# Shaping a minibinder against mRNA interferase

Target, mRNA interferase: MDFPKRGEIWLVSLEPTLGREIGKTRPALVISNDLNNQYAGTITVLLITSKTEKIYPFETFISGEESGLPRDSKIKSNQIRTVDKRRLVKYLARISEEKLKQVERAILIHLGIEC

Starting minibinder: GLSWEEIVELFKSGSDEATRRLRDAINTAPDNEALTRRVTIKAFELGAEEEEEDERRFDRYGGHPAA

Structure prediction before any mutation:
């Protein structure tokens, strides 16, 4: 059975936030483990943006060439969302294990976890 | 199929129904790779405006990029 896998980038439809009436559709990286991704109804993702002029410690740069996305982008480990699996609209790309480890370090930074 | 303007409205809605319609439109389009690329570019454009606002707030409180 096909299910979204850790390390995949999907186009994700997000609900409007409180105080903003417009919803969002964004590229986002799946970071929940694959047991969750296969059997649970929710998946945890990190939002991705193409504004890369500033890269904070909790963000990870990835070029369009490396990702296969149409723009250079950054993965924002401070923009964590748990969403209903049905919110995943379209598979876009898969990042390397090396890049995923960089993202994992950025997550620890955001969460204030020292290793 | 849906016009581009209709797709953009679904893109901004975020309701369960809009999500289902957007998924169906992309996955059934004869040119779904081209449509996917176009929608992804649009998603990046809209997100860049939001990211600029977030950066202004973060810079106001003394945050510093490090990468």
């Amino acid at each position: 059975m096909d299910f979204p896998k850790r390390g995949e980038i999907w186009l994700v439809s997000l609900e409007p936030t409180l105080g903003r009436e417009i919803g969002k559709t964004r590229p986002a990286l799946v970071i929940s483990n694959d047991l969750n991704n296969q059997y649970a109804g929710t998946i945890t993702v990190l939002l991705i943006t193409s504004k890369t002029e500033k890269i904070y410690p909790f963000e990870t740069f990835i070029s369009g060439e490396e990702s296969g996305l149409p723009r250079d982008s950054k993965i924002k480990s401070n923009q964590i969302r748990t969403v209903d699996k049905r919110r995943l609209v379209k598979y876009l790309a898969r990042i390397s294990e090396e890049k995923l480890k960089q993202v994992e370090r950025a997550i620890l930074i955001h969460l204030g976890i020292e290793c | 199929g849906l016009s581009w303007e209709e797709i953009v409205e679904l893109f901004k809605s975020g309701s369960d129904e809009a999500t289902r319609r957007l998924r169906d439109a992309i996955n059934t389009a004869p040119d779904n790779e081209a449509l996917t690329r176009r929608v992804t570019i649009k998603a990046f454009e809209l997100g860049a405006e939001e990211e600029e606002e977030d950066e202004r707030r973060f810079d106001r409180y003394g945050g510093h990029p490090a990468a």

Binder helices 1 and 2 meet the target around T25 and R87. Helix 3 passes target P27 and P70 and a basic patch including R26, K51 and K74, and the tail lies beside target I55.

All structures and binding effects here, however plausible, are computed rather than measured. Each trial modifies the baseline, the best design so far, and only improvements carry forward.

## The helical face

Trial 1. Does R23N/L46F/F58I help or hurt binding?

Prediction: It hurts greatly. Binder N23 lacks arginine's hydrogen bond to the target R86 backbone, and I58 loses the aromatic packing against target Y56 and F58. These losses may outweigh F46's new contact with target G23.

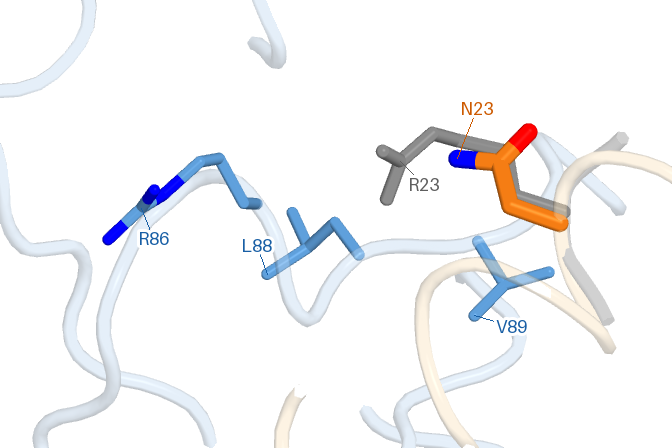
R23N near target R86 and V89, with the old side chain gray, the new orange and target residues blue. The close-ups each come from a single predicted structure, whose polar contacts are dashed; the text goes by what most predictions agree on, which may be fewer bonds.

Trial 2. Is R23I/I41Y/A43T/E55V expected to increase affinity?

Prediction: No, a decrease is expected. Binder Y41 preserves existing packing and T43 meets target T25. However, I23 cannot hydrogen-bond to target R86, and V55 forfeits salt bridges to target K51 and K74, plausibly explaining the decline.

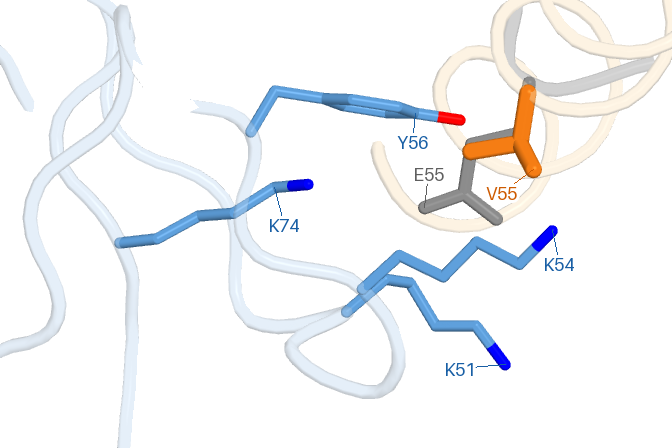
E55V near target K51, K54 and K74.

Trial 3. Which way does affinity move with I41L/E51D/E55N?

Prediction: It stays about level. Binder L41 packs much as isoleucine does. The shorter D51 trades salt bridges with target K74 and K76 for pairing with R26 and a hydrogen bond to T49, perhaps offsetting the bridges that neutral N55 loses.

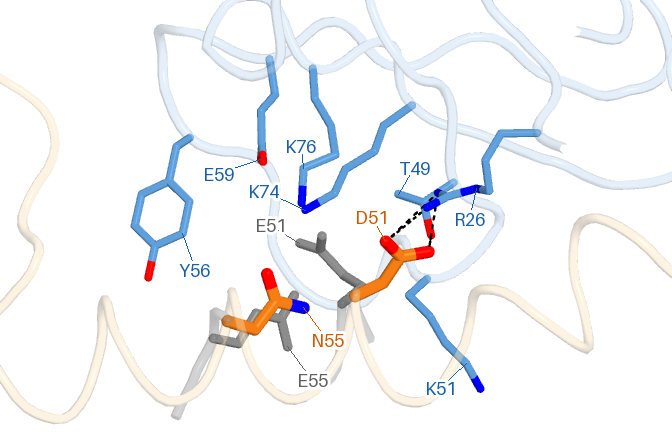
E51D/E55N near target R26, T49, K74 and K76.

Trial 4. What affinity change is expected for G14W/F44V/E50Q?

Prediction: A large decrease. The binder cannot be placed reliably, so explanations are tentative. Valine may underfill F44's site around target P27 and I48, Q50 removes a charge paired with target K24 and R26, and W14 may distort the loop beside target R87.

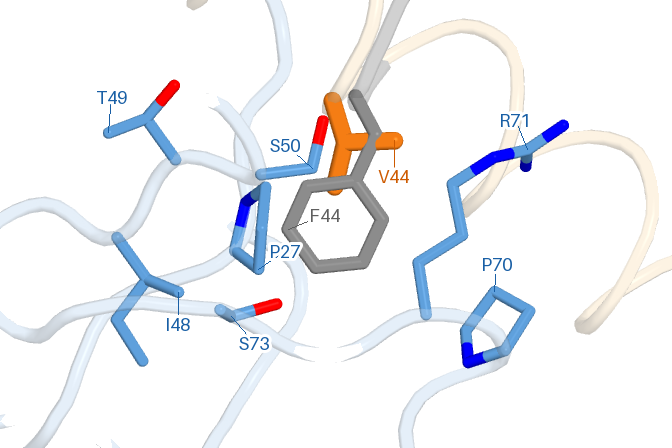
F44V near target P27, I48 and R71.

## Helix 1, the basic patch and their surroundings

Trial 5. If you tried F11N/A67W, what would you anticipate for binding?

Prediction: Essentially no change. Binder N11 replaces packing on target T25 with additional hydrogen bonding, while position 67 shifts from target I55 to P57 and F58. The starting design remains the baseline.

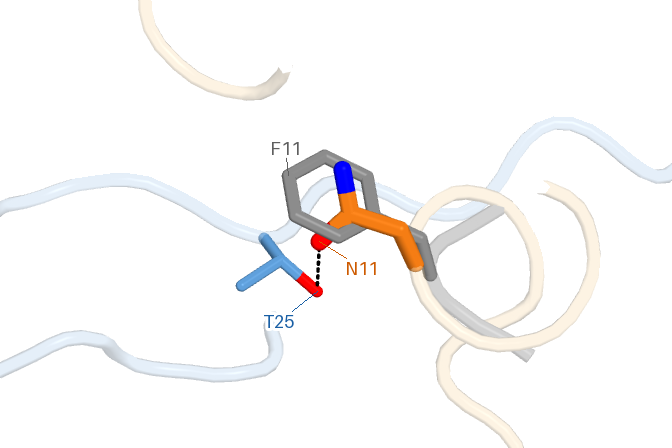
F11N beside target T25.

Trial 6. Does F11M/F58M help or hurt binding?

Prediction: It helps greatly, and this becomes the baseline. Binder M11 keeps the packing on target T25 and adds backbone hydrogen bonds with K24 and T25, while M58 loses contact with target Y56 and F58. Flexible methionine may let helix 1 settle better, though neither substitution is tested alone.

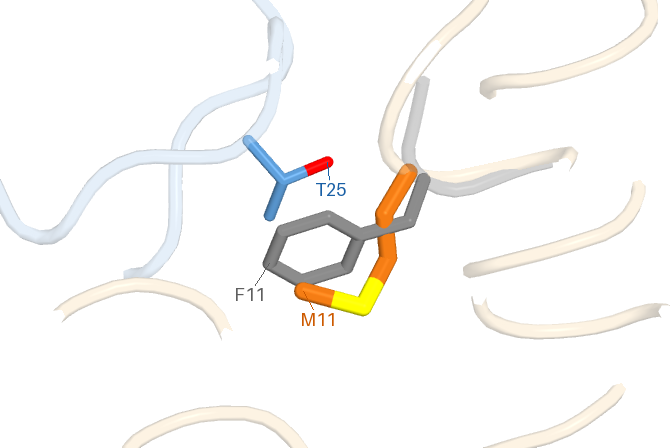
F11M beside target T25.

Trial 7. Should I41E/E51D increase affinity?

Prediction: No, little change is expected. Binder E41 still touches target P70 but leaves R71. D51 again switches from target K74 and K76 to R26 and T49, while binder E50 loses its bridge to that arginine, suggesting an even exchange.

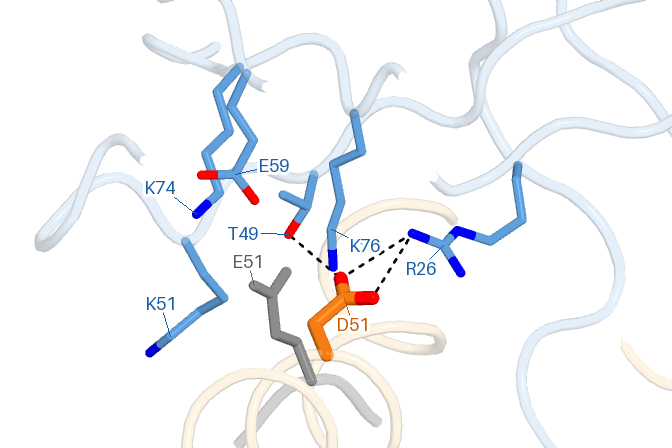
E51D near target R26, T49, K74 and K76.

Trial 8. In which direction does S13D/E53A/A67T move affinity?

Prediction: Nowhere appreciable. Binder position 13 only grazes target P16 and K24 with either side chain, and positions 53 and 67 have no lasting contact before or after, which probably explains the tolerance.

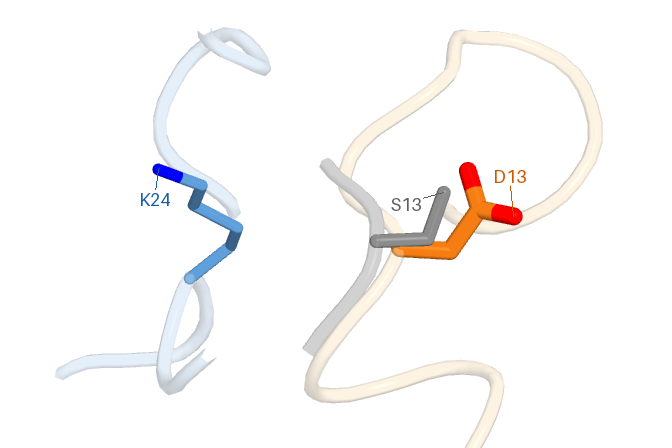
S13D near target K24.

Trial 9. What is the expected affinity change for L22A/A43E/L46F?

Prediction: A large decrease. No dependable bound arrangement emerges. In the baseline, binder L22 rests on target T25 and V89, A43 on target P27, and L46 on target G23. Lost packing, a buried charge or crowding could each be responsible.

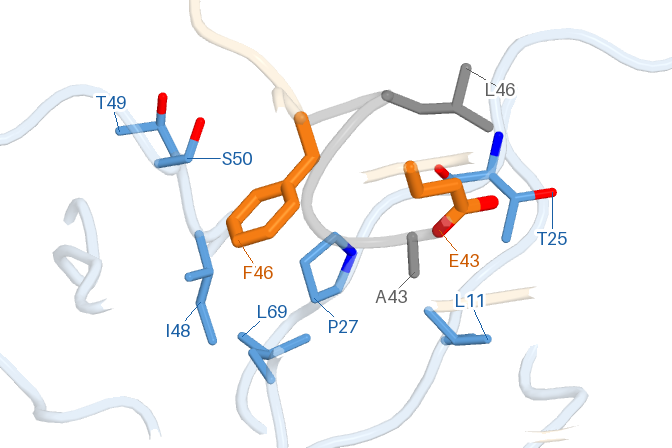
L46F/A43E near target T25 and P27, with the old binder laid onto the new pose.

## The tail and the interface edges

Trial 10. What would you anticipate for binding with E51D/M58F/G63I/A66I?

Prediction: An improvement, which becomes the baseline. Previously unengaged positions now cover a hydrophobic target loop: binder F58 and I63 meet target Y56 and F58, while I66 lies against target I55 and P57 and bonds to the I55 backbone. D51 repeats its switch to target R26 and T49. Since E51D also appears in neutral variants, the loop packing seems the likelier cause.

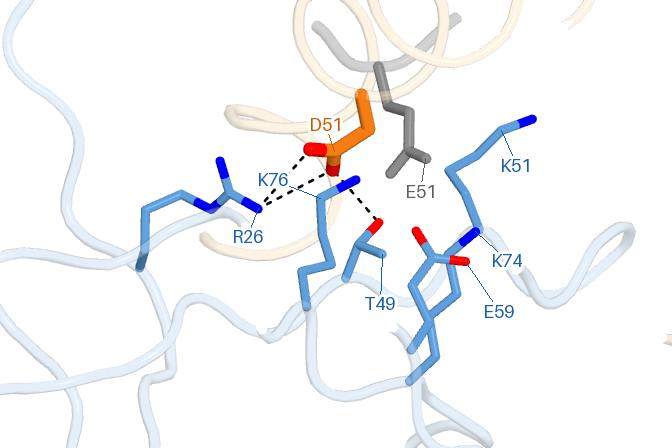
E51D near target R26, T49, K74 and K76.

Trial 11. Does N32M/E55D/A67N hurt or help binding?

Prediction: It helps, and all three substitutions join the baseline. Binder M32 packs against target K90, which asparagine only brushes. D55 keeps the bridge to target K74 and adds a backbone hydrogen bond to Y56. N67 replaces a backbone pairing with side-chain hydrogen bonds to the target backbone at E53 and I55. Any of these may contribute.

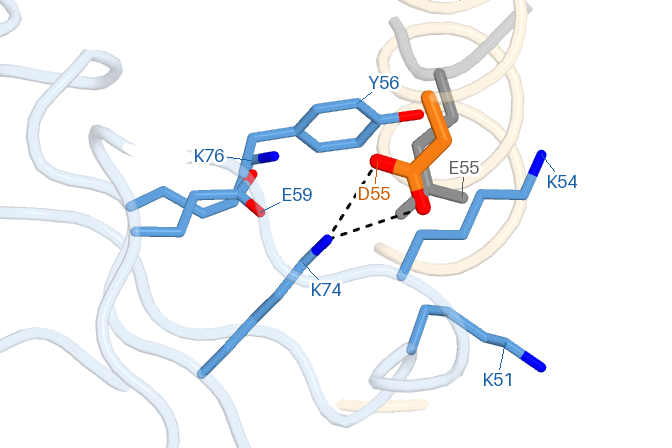
E55D near target Y56, E59 and K74.

Trial 12. Is K12G/N27Y/E52R expected to raise affinity?

Prediction: No, a steep drop is expected. Binder G12 loses lysine's contacts with target I22 and G23, and neighbouring M11 releases target T25. R52 turns a salt bridge with target K51 into likely repulsion, while Y27 finds no stable partner.

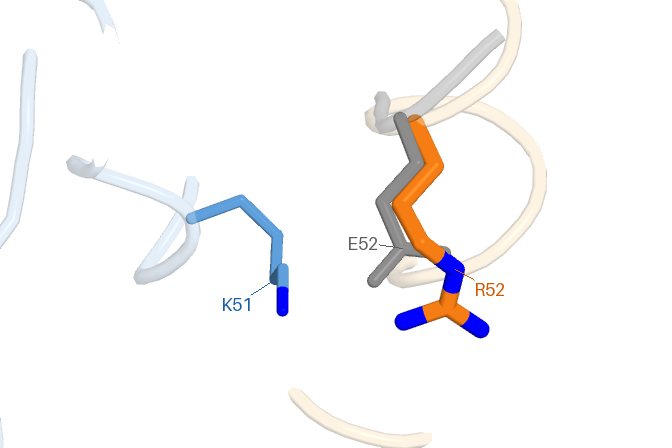
E52R beside target K51.

## Along helix 3

Trial 13. Which way does affinity go with F44Y/G47D/I66Y?

Prediction: Sharply downward. The contacts do not readily explain this: binder Y44 gains a hydrogen bond to target S73, D47 gains bridges to target K24 and R26, and Y66 keeps its backbone bond to target I55. Binder A43 does leave target P27, so added bulk may displace the helix.

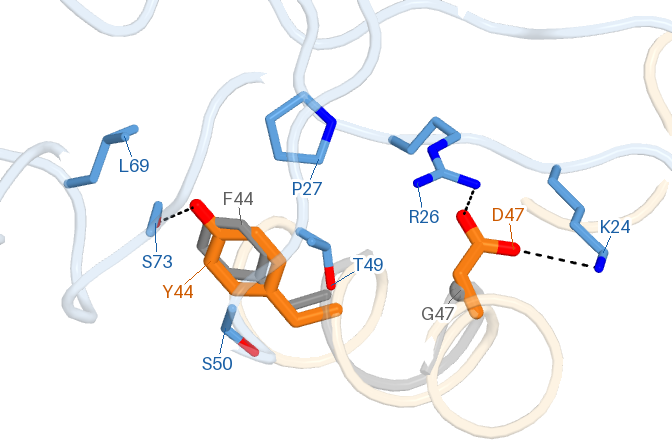
F44Y/G47D near target K24, R26, P27 and S73.

Trial 14. What affinity change should I41T/D51T/D55M/D59Y bring?

Prediction: A large decrease. Removing the binder's aspartates eliminates their salt bridges to target R26, K74 and K54, and the smaller T41 scarcely reaches target P70 and R71. A poorer charge match with this basic surface is a likely cause.

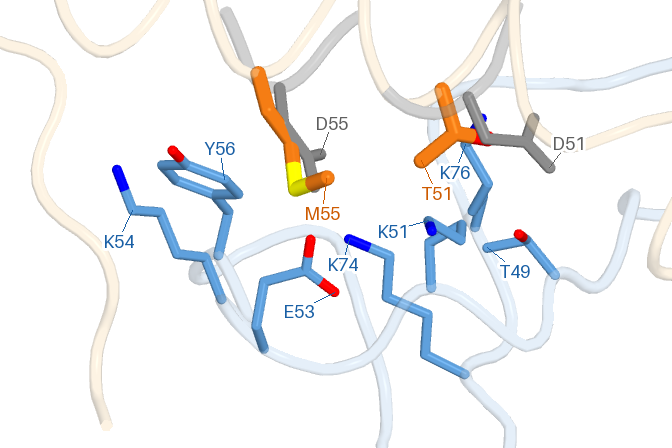
D55M/D51T near target T49, K54, K74 and K76.

Trial 15. If you tried S13Q/F44L/I66W, how would binding fare?

Prediction: A steep decline. Binder Q13 stays peripheral. L44 retains much of phenylalanine's packing but loses target S73, and W66 shifts its packing from target I55 to I109. Binder K12 also detaches from target I22 and G23, so the damage may be spread out.

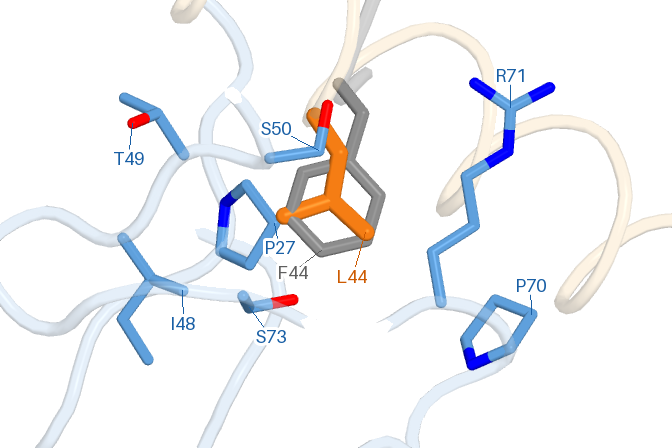
F44L near target P27, I48 and S73.

Trial 16. Does K12R/L22F/F44L help or hurt binding?

Prediction: It hurts. Binder R12 keeps the backbone bond to target G23 but leaves I22, while F22 adds contact with target T25. L44 again loses target S73, and binder D51 and E52 lose salt bridges. Leucine may fit this site less well than a flat ring.

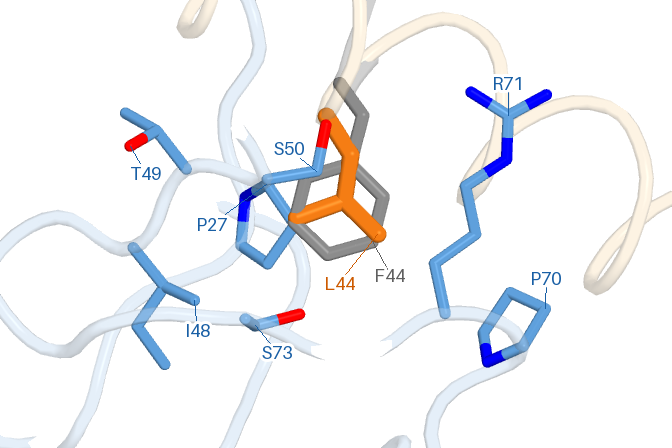
F44L near target P27, P70 and S73.

## The whole interface

The best design comes from trial 11. It carries F11M/N32M/E51D/E55D/G63I/A66I/A67N and is predicted to bind far better than the start.

Its sequence: GLSWEEIVELMKSGSDEATRRLRDAINTAPDMEALTRRVTIKAFELGAEEDEEDDRRFDRYGIHPIN

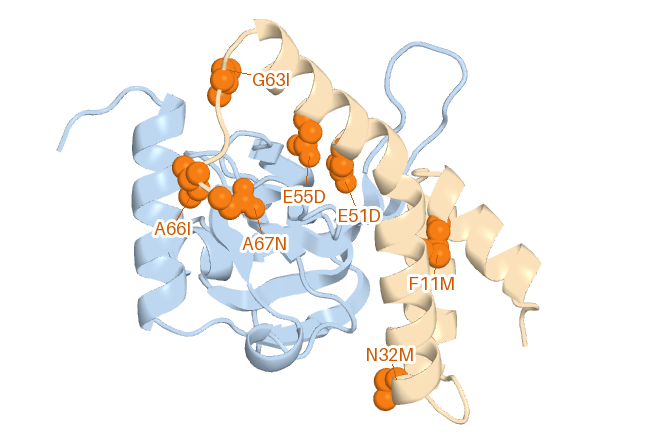
The final complex, with the target pale blue, the binder pale orange and side chains that differ from the start as orange spheres.

What does this target want from a binder?

Because substitutions come in groups, individual preferences are inferences. The predictions favor phenylalanine at binder position 44, against target P27 and I48, with small neighbours at 43 and 47. They favor binder M11 and K12 along the target backbone from G23 to T25, and R23 reaching target R86. Acidic binder residues at 51, 52, 55 and 59 suit the basic patch. Hydrophobic binder F58, I63 and I66 cover the target loop from I55 to F58, with polar N67 bonding to its backbone.

The predictions disfavor replacing binder F44, crowding its neighbours, stripping several acids from helix 3, or placing a positive charge beside target K51.